A phenylalanine juts from a helix of the target, an Hsp20/alpha crystallin family protein from a Nitrospirota bacterium. Around it lie greasy side chains, with charged residues at the margins. Our binder is a 65-residue minibinder with two helices, the second lying along this site. All structures and outcomes here come from computational prediction, and real binding may differ.

The target: MKARKGIGKDLSSFHERGNRLFEDVLSHSGLVCNEAVSWYPRVDVYEMEEGFVVKAELPGITDRDLEIKVEDNILVLKGYRMLYSEATKRTGLYHRLECSCGFFQRSFLLPDTVDKERIKATIKDGVLTLVLPKKEVRVTQISIE

The starting binder: HPPPGTPAYRRLMLQRRLRRSIAEYRALSRRIRASGDRELIRDLEDDRFIVRAVIRVIRQILAAQ

The predicted pose of the binder on its target:
């Protein structure tokens, strides 16, 4: 028996659709955001005795810009980042524009040992931390006689 | 109508885009409620999330003017 992967539709479709829609808005606003169509936030995943920890580098992201969900044992992180600068607002001139913006999605397969009802998420200093506890192991002692 | 390339023209185009995006959000919400197909619902929810983000960005731009 193999676990079903829930990502056959693909990650690139979401951020491509999102960035295409943003392009129309940006062309009419005077804003510039064309650094990377494939913004790919960096993520570390650790395993500890009591669970897993996911850390994602998401500078400039608040919880309003982020959606975190679990579907079919797939952890899905999706969101967007749009940096609005005073230089653009005040008719400034960009000399270099390299910071990534636009939509992103990352997905991770979760082992069945994760207690999906106790997942906790915090974002601080541009780092998202997800704590994914393992299910409690239940041991039943069986008496003889 | 303001001439193209002016700030007033850009504001008008953003306001029109905002109205269209709000209508699209509502249409997506109706389709999600009407569908029993989980894969279609997932695609529609992704599109709705994107449209919501567009609405928020347009509102931020307009508020800064």
């Amino acid at each position: 028996m193999k676990a079903r992967k829930g990502i056959g539709k693909d990650l690139s479709s979401f951020h491509e659709r999102g960035n295409r829609l943003f392009e129309d808005v940006l062309s009419h606003s005077g804003l510039v955001c064309n650094e990377a169509v494939s913004w790919y936030p960096r993520v570390d995943v650790y395993e500890m005795e009591e669970g897993f920890v996911v850390k994602a580098e998401l500078p400039g992201i608040t919880d309003r810009d982020l959606e975190i969900k679990v579907e079919d044992n797939i952890l899905v992180l999706k969101g967007y980042r749009m940096l609005y600068s005073e230089a653009t607002k005040r008719t400034g001139l960009y000399h270099r524009l390299e910071c990534s913006c636009g939509f992103f999605q990352r997905s991770f397969l979760l082992p069945d040992t994760v207690d999906k009802e106790r997942i906790k998420a915090t974002i601080k200093d541009g780092v998202l931390t997800l704590v994914l506890p393992k299910k409690e192991v239940r041991v039943t002692q069986i008496s003889i006689e | 109508h303001p001439p193209p390339g002016t700030p007033a023209y850009r504001r008008l185009m953003l306001q029109r885009r905002l109205r269209r995006s709000i209508a699209e959000y509502r249409a997506l919400s109706r389709r999600i409620r009407a569908s029993g197909d989980r894969e279609l619902i997932r695609d529609l929810e992704d599109d709705r999330f994107i449209v919501r983000a567009v609405i928020r960005v347009i509102r931020q731009i307009l508020a800064a003017q």

Each trial makes replacements in the parent, the best design so far.

## Positions 17 and 49

Does the binder outperform its parent with arginine 17 to isoleucine and phenylalanine 49 to leucine? No, it is predicted to underperform. In the parent's first helix, Arg17 forms a salt bridge with target Asp24; in its second, Phe49 rests against target Phe14, Tyr80 and Phe103. The variant has no reliable placement, and losing either the charge or the ring could be responsible.

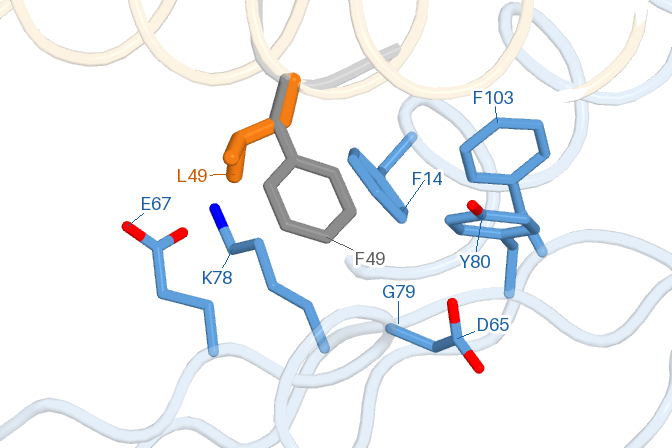
Phenylalanine 49 to leucine, overlaid on the parent's pose near target Phe14, Tyr80 and Phe103, with the old side chain gray, the new orange and target residues blue. Here and below, any dashes link polar atoms that lie close in one sampled model; the text goes by what most predictions agree on, which may be fewer bonds.

## Positions 42 and 50

What is your call on arginine 42 to lysine with isoleucine 50 to leucine: keep, cut or indifferent? Indifferent; predicted binding is about flat, so the parent stays. Lys42 only grazes target Glu71, where arginine bridged to both Glu71 and Asp72. Leu50 keeps isoleucine's neighbours, including target Phe14 and Phe103, as we might expect of an equally large hydrophobic residue.

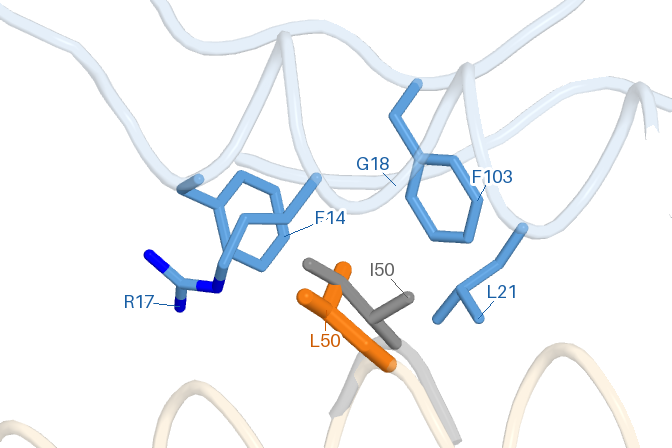
Isoleucine 50 to leucine, beside target Phe14, Leu21 and Phe103.

## Positions 54 and 57

Do valine 54 to alanine and valine 57 to threonine leave binding unchanged? No, predicted binding goes down. Both valines cover the target's Phe22, that jutting ring. Shrinking one and making the other polar probably weakens this cover, and the variant's position becomes uncertain.

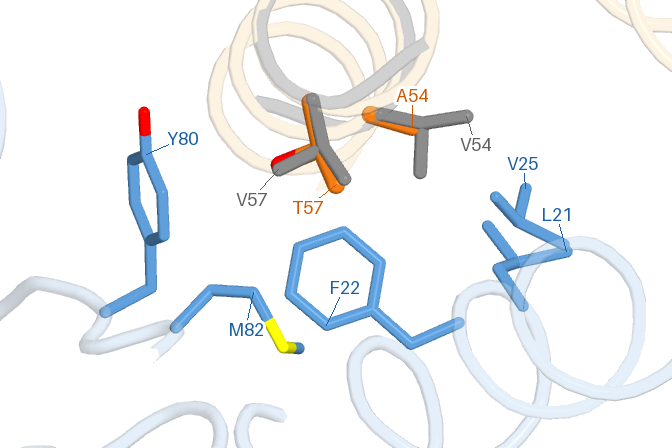
Valine 54 to alanine and valine 57 to threonine, overlaid on the parent's pose near target Phe22 and Met82.

## Positions 43 and 53

Which way does binding move with aspartate 43 to glutamate and alanine 53 to leucine? Downward, the model predicts. The binder's Asp43 hardly reaches the target, but its Ala53 nestles against target Phe22, Tyr80 and Phe103. No dependable pose emerges, perhaps because leucine crowds those rings.

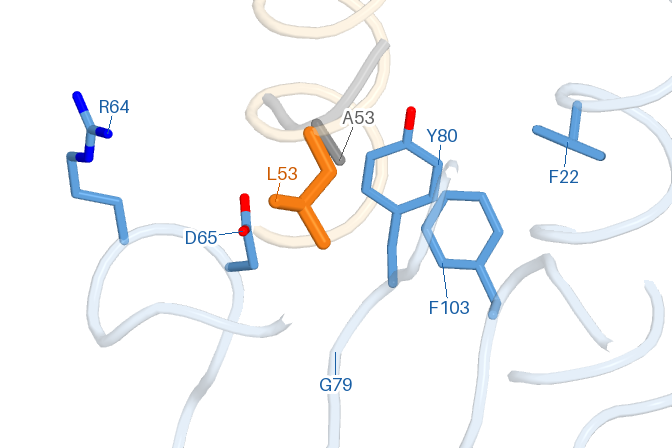
Alanine 53 to leucine, among target Phe22, Tyr80 and Phe103.

## Positions 56 and 58

Can arginine 56 to tryptophan with isoleucine 58 to phenylalanine beat the parent? No, weaker binding is expected. The parent's Arg56 hydrogen-bonds to the backbone of target Arg64, and its Ile58 leans on target Val25. Either bulky ring may fit poorly, though the model offers no trustworthy complex to check.

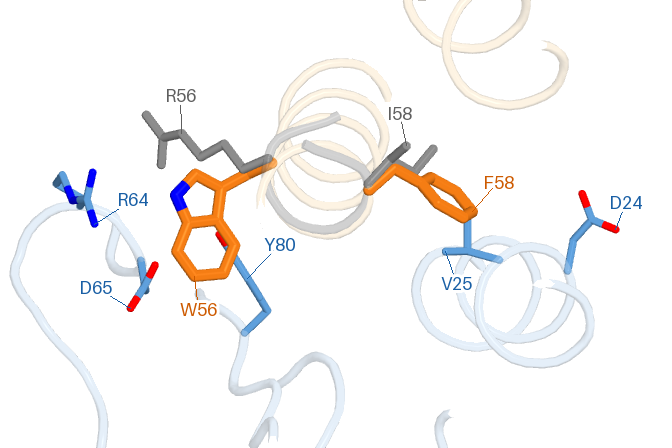
Arginine 56 to tryptophan and isoleucine 58 to phenylalanine, overlaid on the parent's pose near target Val25 and Arg64.

## Positions 57 and 60

Would you keep valine 57 to leucine with glutamine 60 to methionine? Keep them; predicted binding improves greatly, and this becomes the parent. Leu57 retains valine's contacts with target Phe22 and Met82 and extends to Val25 and Leu26. Met60 settles against target Met82 and Tyr84, where glutamine had no lasting partner. Fuller hydrophobic packing likely explains the gain, even as the binder's Arg10 and Met13 leave target His28.

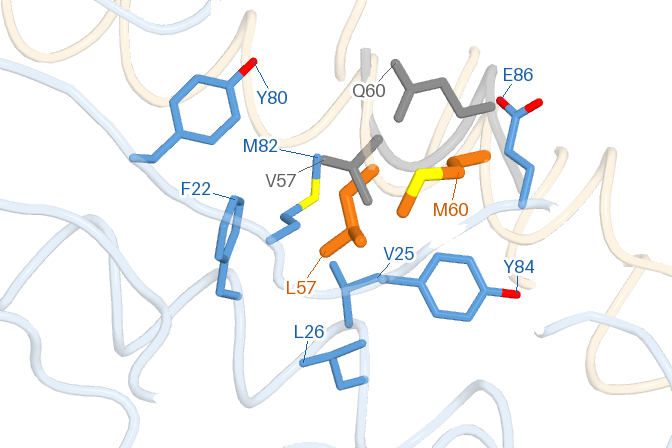
Valine 57 to leucine and glutamine 60 to methionine, with target Phe22, Leu26, Met82 and Tyr84.

## Positions 50, 57 and 64

Does binding hold steady with isoleucine 50 to serine, leucine 57 to tyrosine and alanine 64 to glutamine? No, it falls steeply in the prediction, with no credible pose. Serine probably leaves a gap beside target Phe14 and Phe103, while tyrosine may overfill leucine's space by target Phe22. The parent's Ala64 only brushes the target.

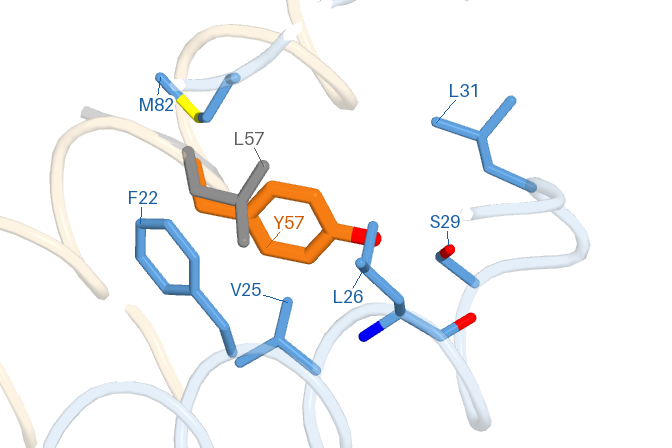
Leucine 57 to tyrosine, overlaid on the parent's pose near target Phe22, Val25 and Leu26.

## Positions 53 and 65

Where do alanine 53 to glycine and glutamine 65 to asparagine take binding? Upward, by prediction, and both are carried forward. At the binder's tip, where glutamine made no steady contact, Asn65 hydrogen-bonds to the backbone of target Thr88 and Arg90. Gly53 only skims the rings that alanine pressed against. It may let the helix seat differently, but we cannot divide the credit.

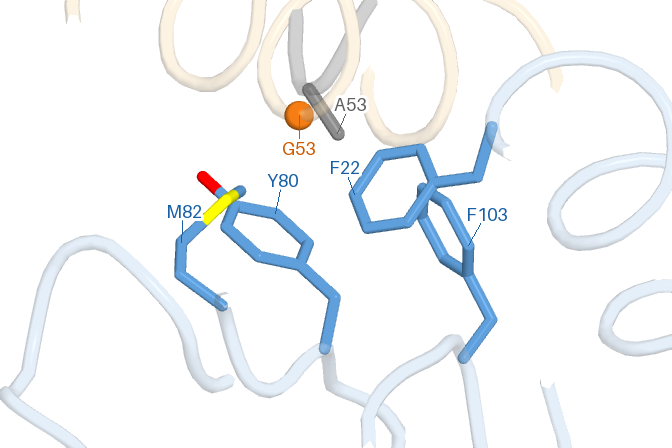
Alanine 53 to glycine, facing target Phe22, Tyr80 and Phe103.

## Positions 14, 46 and 65

Do leucine 14 to histidine, aspartate 46 to methionine and asparagine 65 to phenylalanine improve on the parent? No, the variant is predicted to do far worse and cannot be placed reliably. The binder's Leu14 is peripheral, but its Asp46 pairs with target Lys78. Losing that salt bridge and asparagine's polar side chain could both hurt.

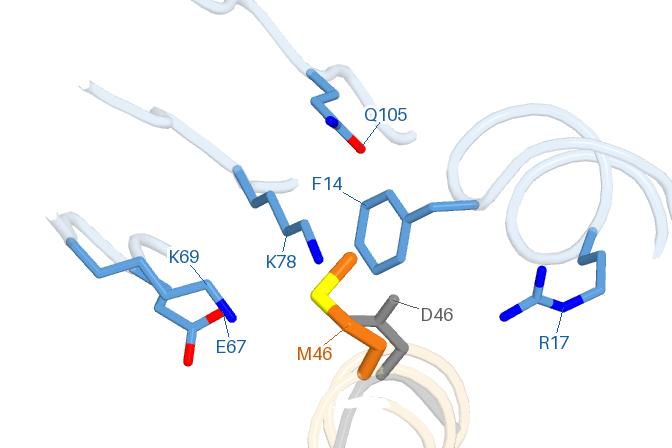
Aspartate 46 to methionine, overlaid on the parent's pose near target Phe14, Glu67 and Lys78.

## Positions 7, 10 and 65

Keep or cut proline 7 to tryptophan, arginine 10 to tyrosine and asparagine 65 to tryptophan? Cut; modelled binding worsens sharply. Trp7 packs against target Arg90, which proline scarcely reached, and Tyr10 trades target Gly30 for His28. Trp65 still bonds to target Thr88 but loses the hydrogen bond to Arg90. These contacts hardly explain so large a drop.

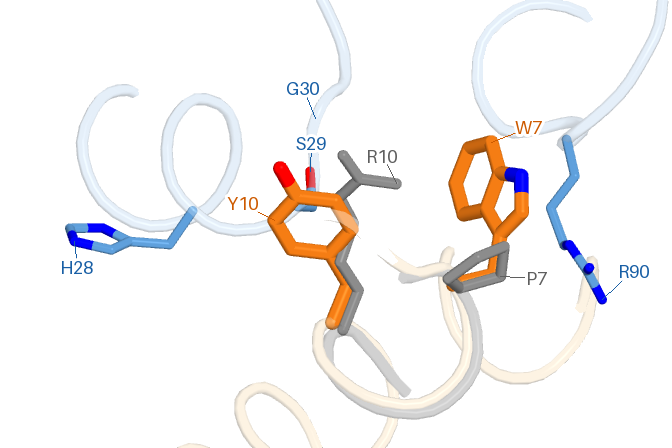
Proline 7 to tryptophan and arginine 10 to tyrosine, beside target His28, Ser29 and Arg90.

## Positions 10, 56 and 57

Is binding unmoved by arginine 10 to aspartate, arginine 56 to glutamine and leucine 57 to alanine? No, a large loss is predicted, and the pose is unresolved. In this parent, Arg10 sits near target Arg90 and Arg56 bridges to target Asp65. Both charges change, but alanine is a strong suspect, being too short to replace leucine between target Phe22, Leu26 and Met82.

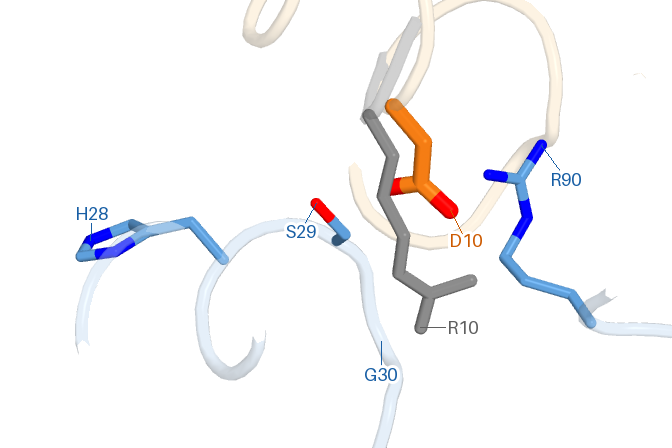
Arginine 10 to aspartate, overlaid on the parent's pose near target Ser29, Gly30 and Arg90.

## Positions 7, 10 and 50

Which direction does binding take with proline 7 to tyrosine, arginine 10 to serine and isoleucine 50 to methionine? Far downward, in the model. Tyr7 finds no stable partner, and Ser10 barely reaches target Ser29, which arginine packed against. Met50 keeps isoleucine's contacts and adds target Leu21, so the size of the loss remains unexplained.

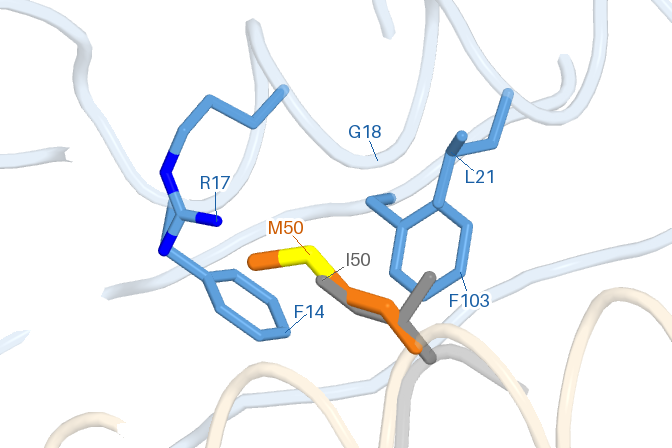
Isoleucine 50 to methionine, beside target Phe14, Leu21 and Phe103.

## Positions 49 and 65

Does phenylalanine 49 to leucine with asparagine 65 to glutamine outperform the parent? No, it is expected to underperform badly, with no convincing pose. The binder's Phe49 spans target Phe14, Leu66, Glu67, Gly79 and Tyr80, a surface leucine may cover less well. Glutamine's extra length might also spoil the hydrogen bonds at the binder's tip.

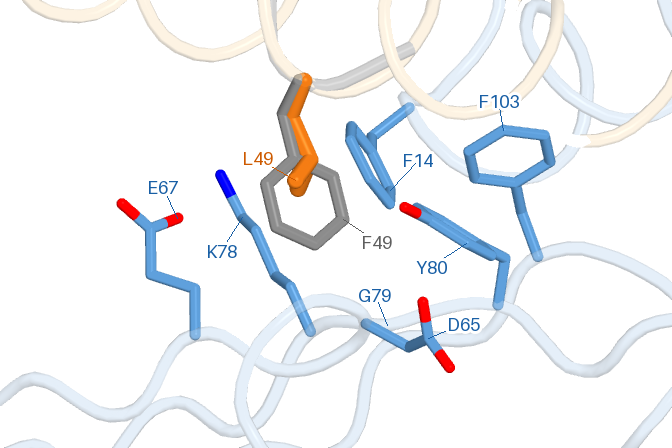
Phenylalanine 49 to leucine, overlaid on the parent's pose near target Phe14, Gly79 and Tyr80.

## Positions 10, 54 and 56

What is your verdict on arginine 10 to lysine, valine 54 to isoleucine and arginine 56 to glutamine? Keep; computed binding improves, giving a new parent. Lys10 packs against target Arg90, and Ile54 brings more bulk to valine's partners, target Leu21 and Phe22. Gln56 exchanges the salt bridge with target Asp65 for a hydrogen bond to Tyr80. Any could contribute, and glutamine alone probably does not explain its earlier poor showing alongside Asp10 and Ala57.

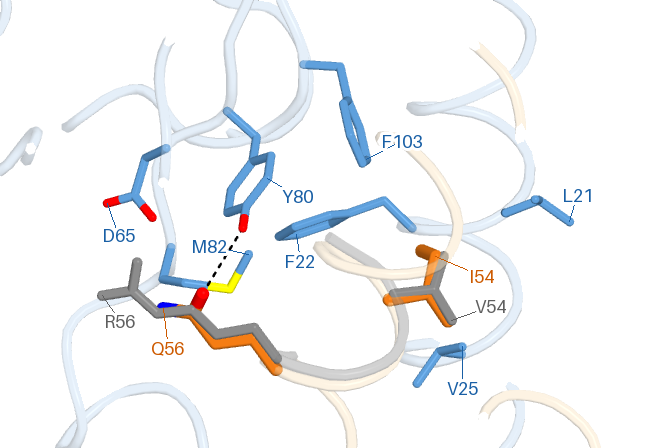
Valine 54 to isoleucine and arginine 56 to glutamine, with target Phe22, Asp65 and Tyr80.

## Positions 49 and 60

Do phenylalanine 49 to isoleucine and methionine 60 to leucine leave binding as it is? No, predicted binding drops far, and the binder's placement is unclear. Isoleucine lacks the flat face that phenylalanine offers near target Phe14 and Tyr80. Leucine may also miss methionine's reach to target Met82 and Thr88.

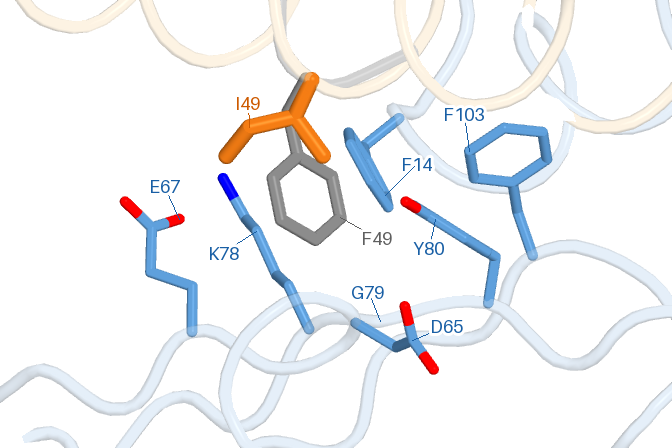
Phenylalanine 49 to isoleucine, overlaid on the parent's pose near target Phe14, Gly79 and Tyr80.

## Positions 14, 49 and 52

How does binding shift with leucine 14 to isoleucine, phenylalanine 49 to leucine and arginine 52 to lysine? Steeply downward, the model says, and no firm pose appears. The binder's Leu14 contacts little, while its Arg52 hydrogen-bonds to the backbone of target Arg64. Every variant lacking Phe49 fares worse, which implicates that ring, although it is never replaced alone.

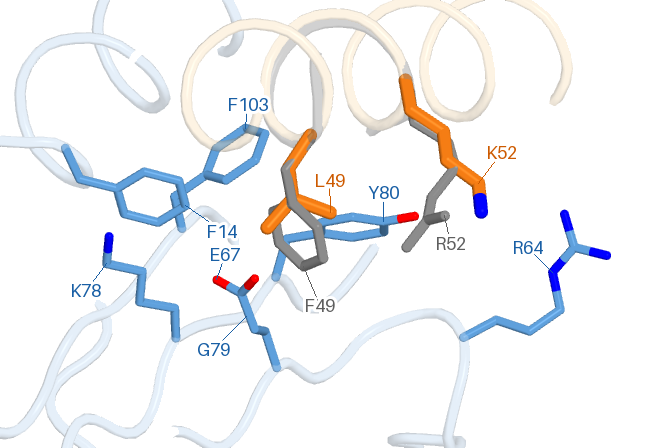
Phenylalanine 49 to leucine and arginine 52 to lysine, overlaid on the parent's pose near target Phe14, Arg64 and Tyr80.

## What the target wants

The best design carries Lys10, Gly53, Ile54, Gln56, Leu57, Met60 and Asn65. It has a confidently modelled interface and is predicted to bind far better than the start.

Its sequence: HPPPGTPAYKRLMLQRRLRRSIAEYRALSRRIRASGDRELIRDLEDDRFIVRGIIQLIRMILAAN

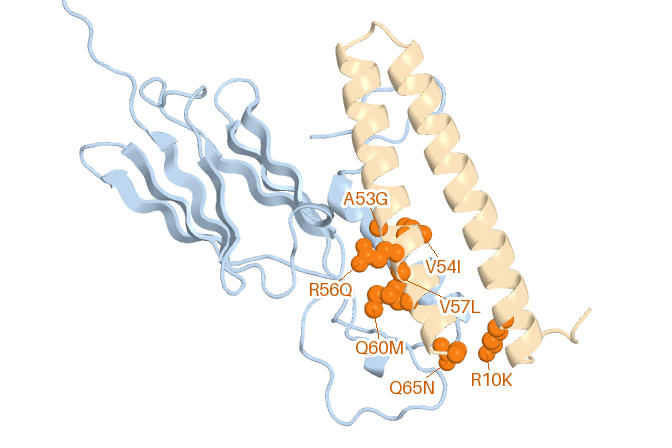
The final complex, target pale blue and binder pale orange, with side chains that differ from the start as orange spheres.

The predictions favor a closely fitted hydrophobic face on the binder's second helix. That means an aromatic ring at 49 and a branched hydrophobic residue at 50 against target Phe14, very little bulk at 53, isoleucine and leucine at 54 and 57 over target Phe22, and methionine at 60 against target Met82.

Around that face, they favor polar partners: the binder's Arg17 for target Asp24, Asp46 for target Lys78, Gln56 for target Tyr80 and Asn65 for the target backbone at Thr88 and Arg90. Since the replacements come in groups, each preference is an inference. The predictions argue against removing the ring at 49, putting small or polar residues at 50, 54 or 57, enlarging 53, and adding large rings at the edges.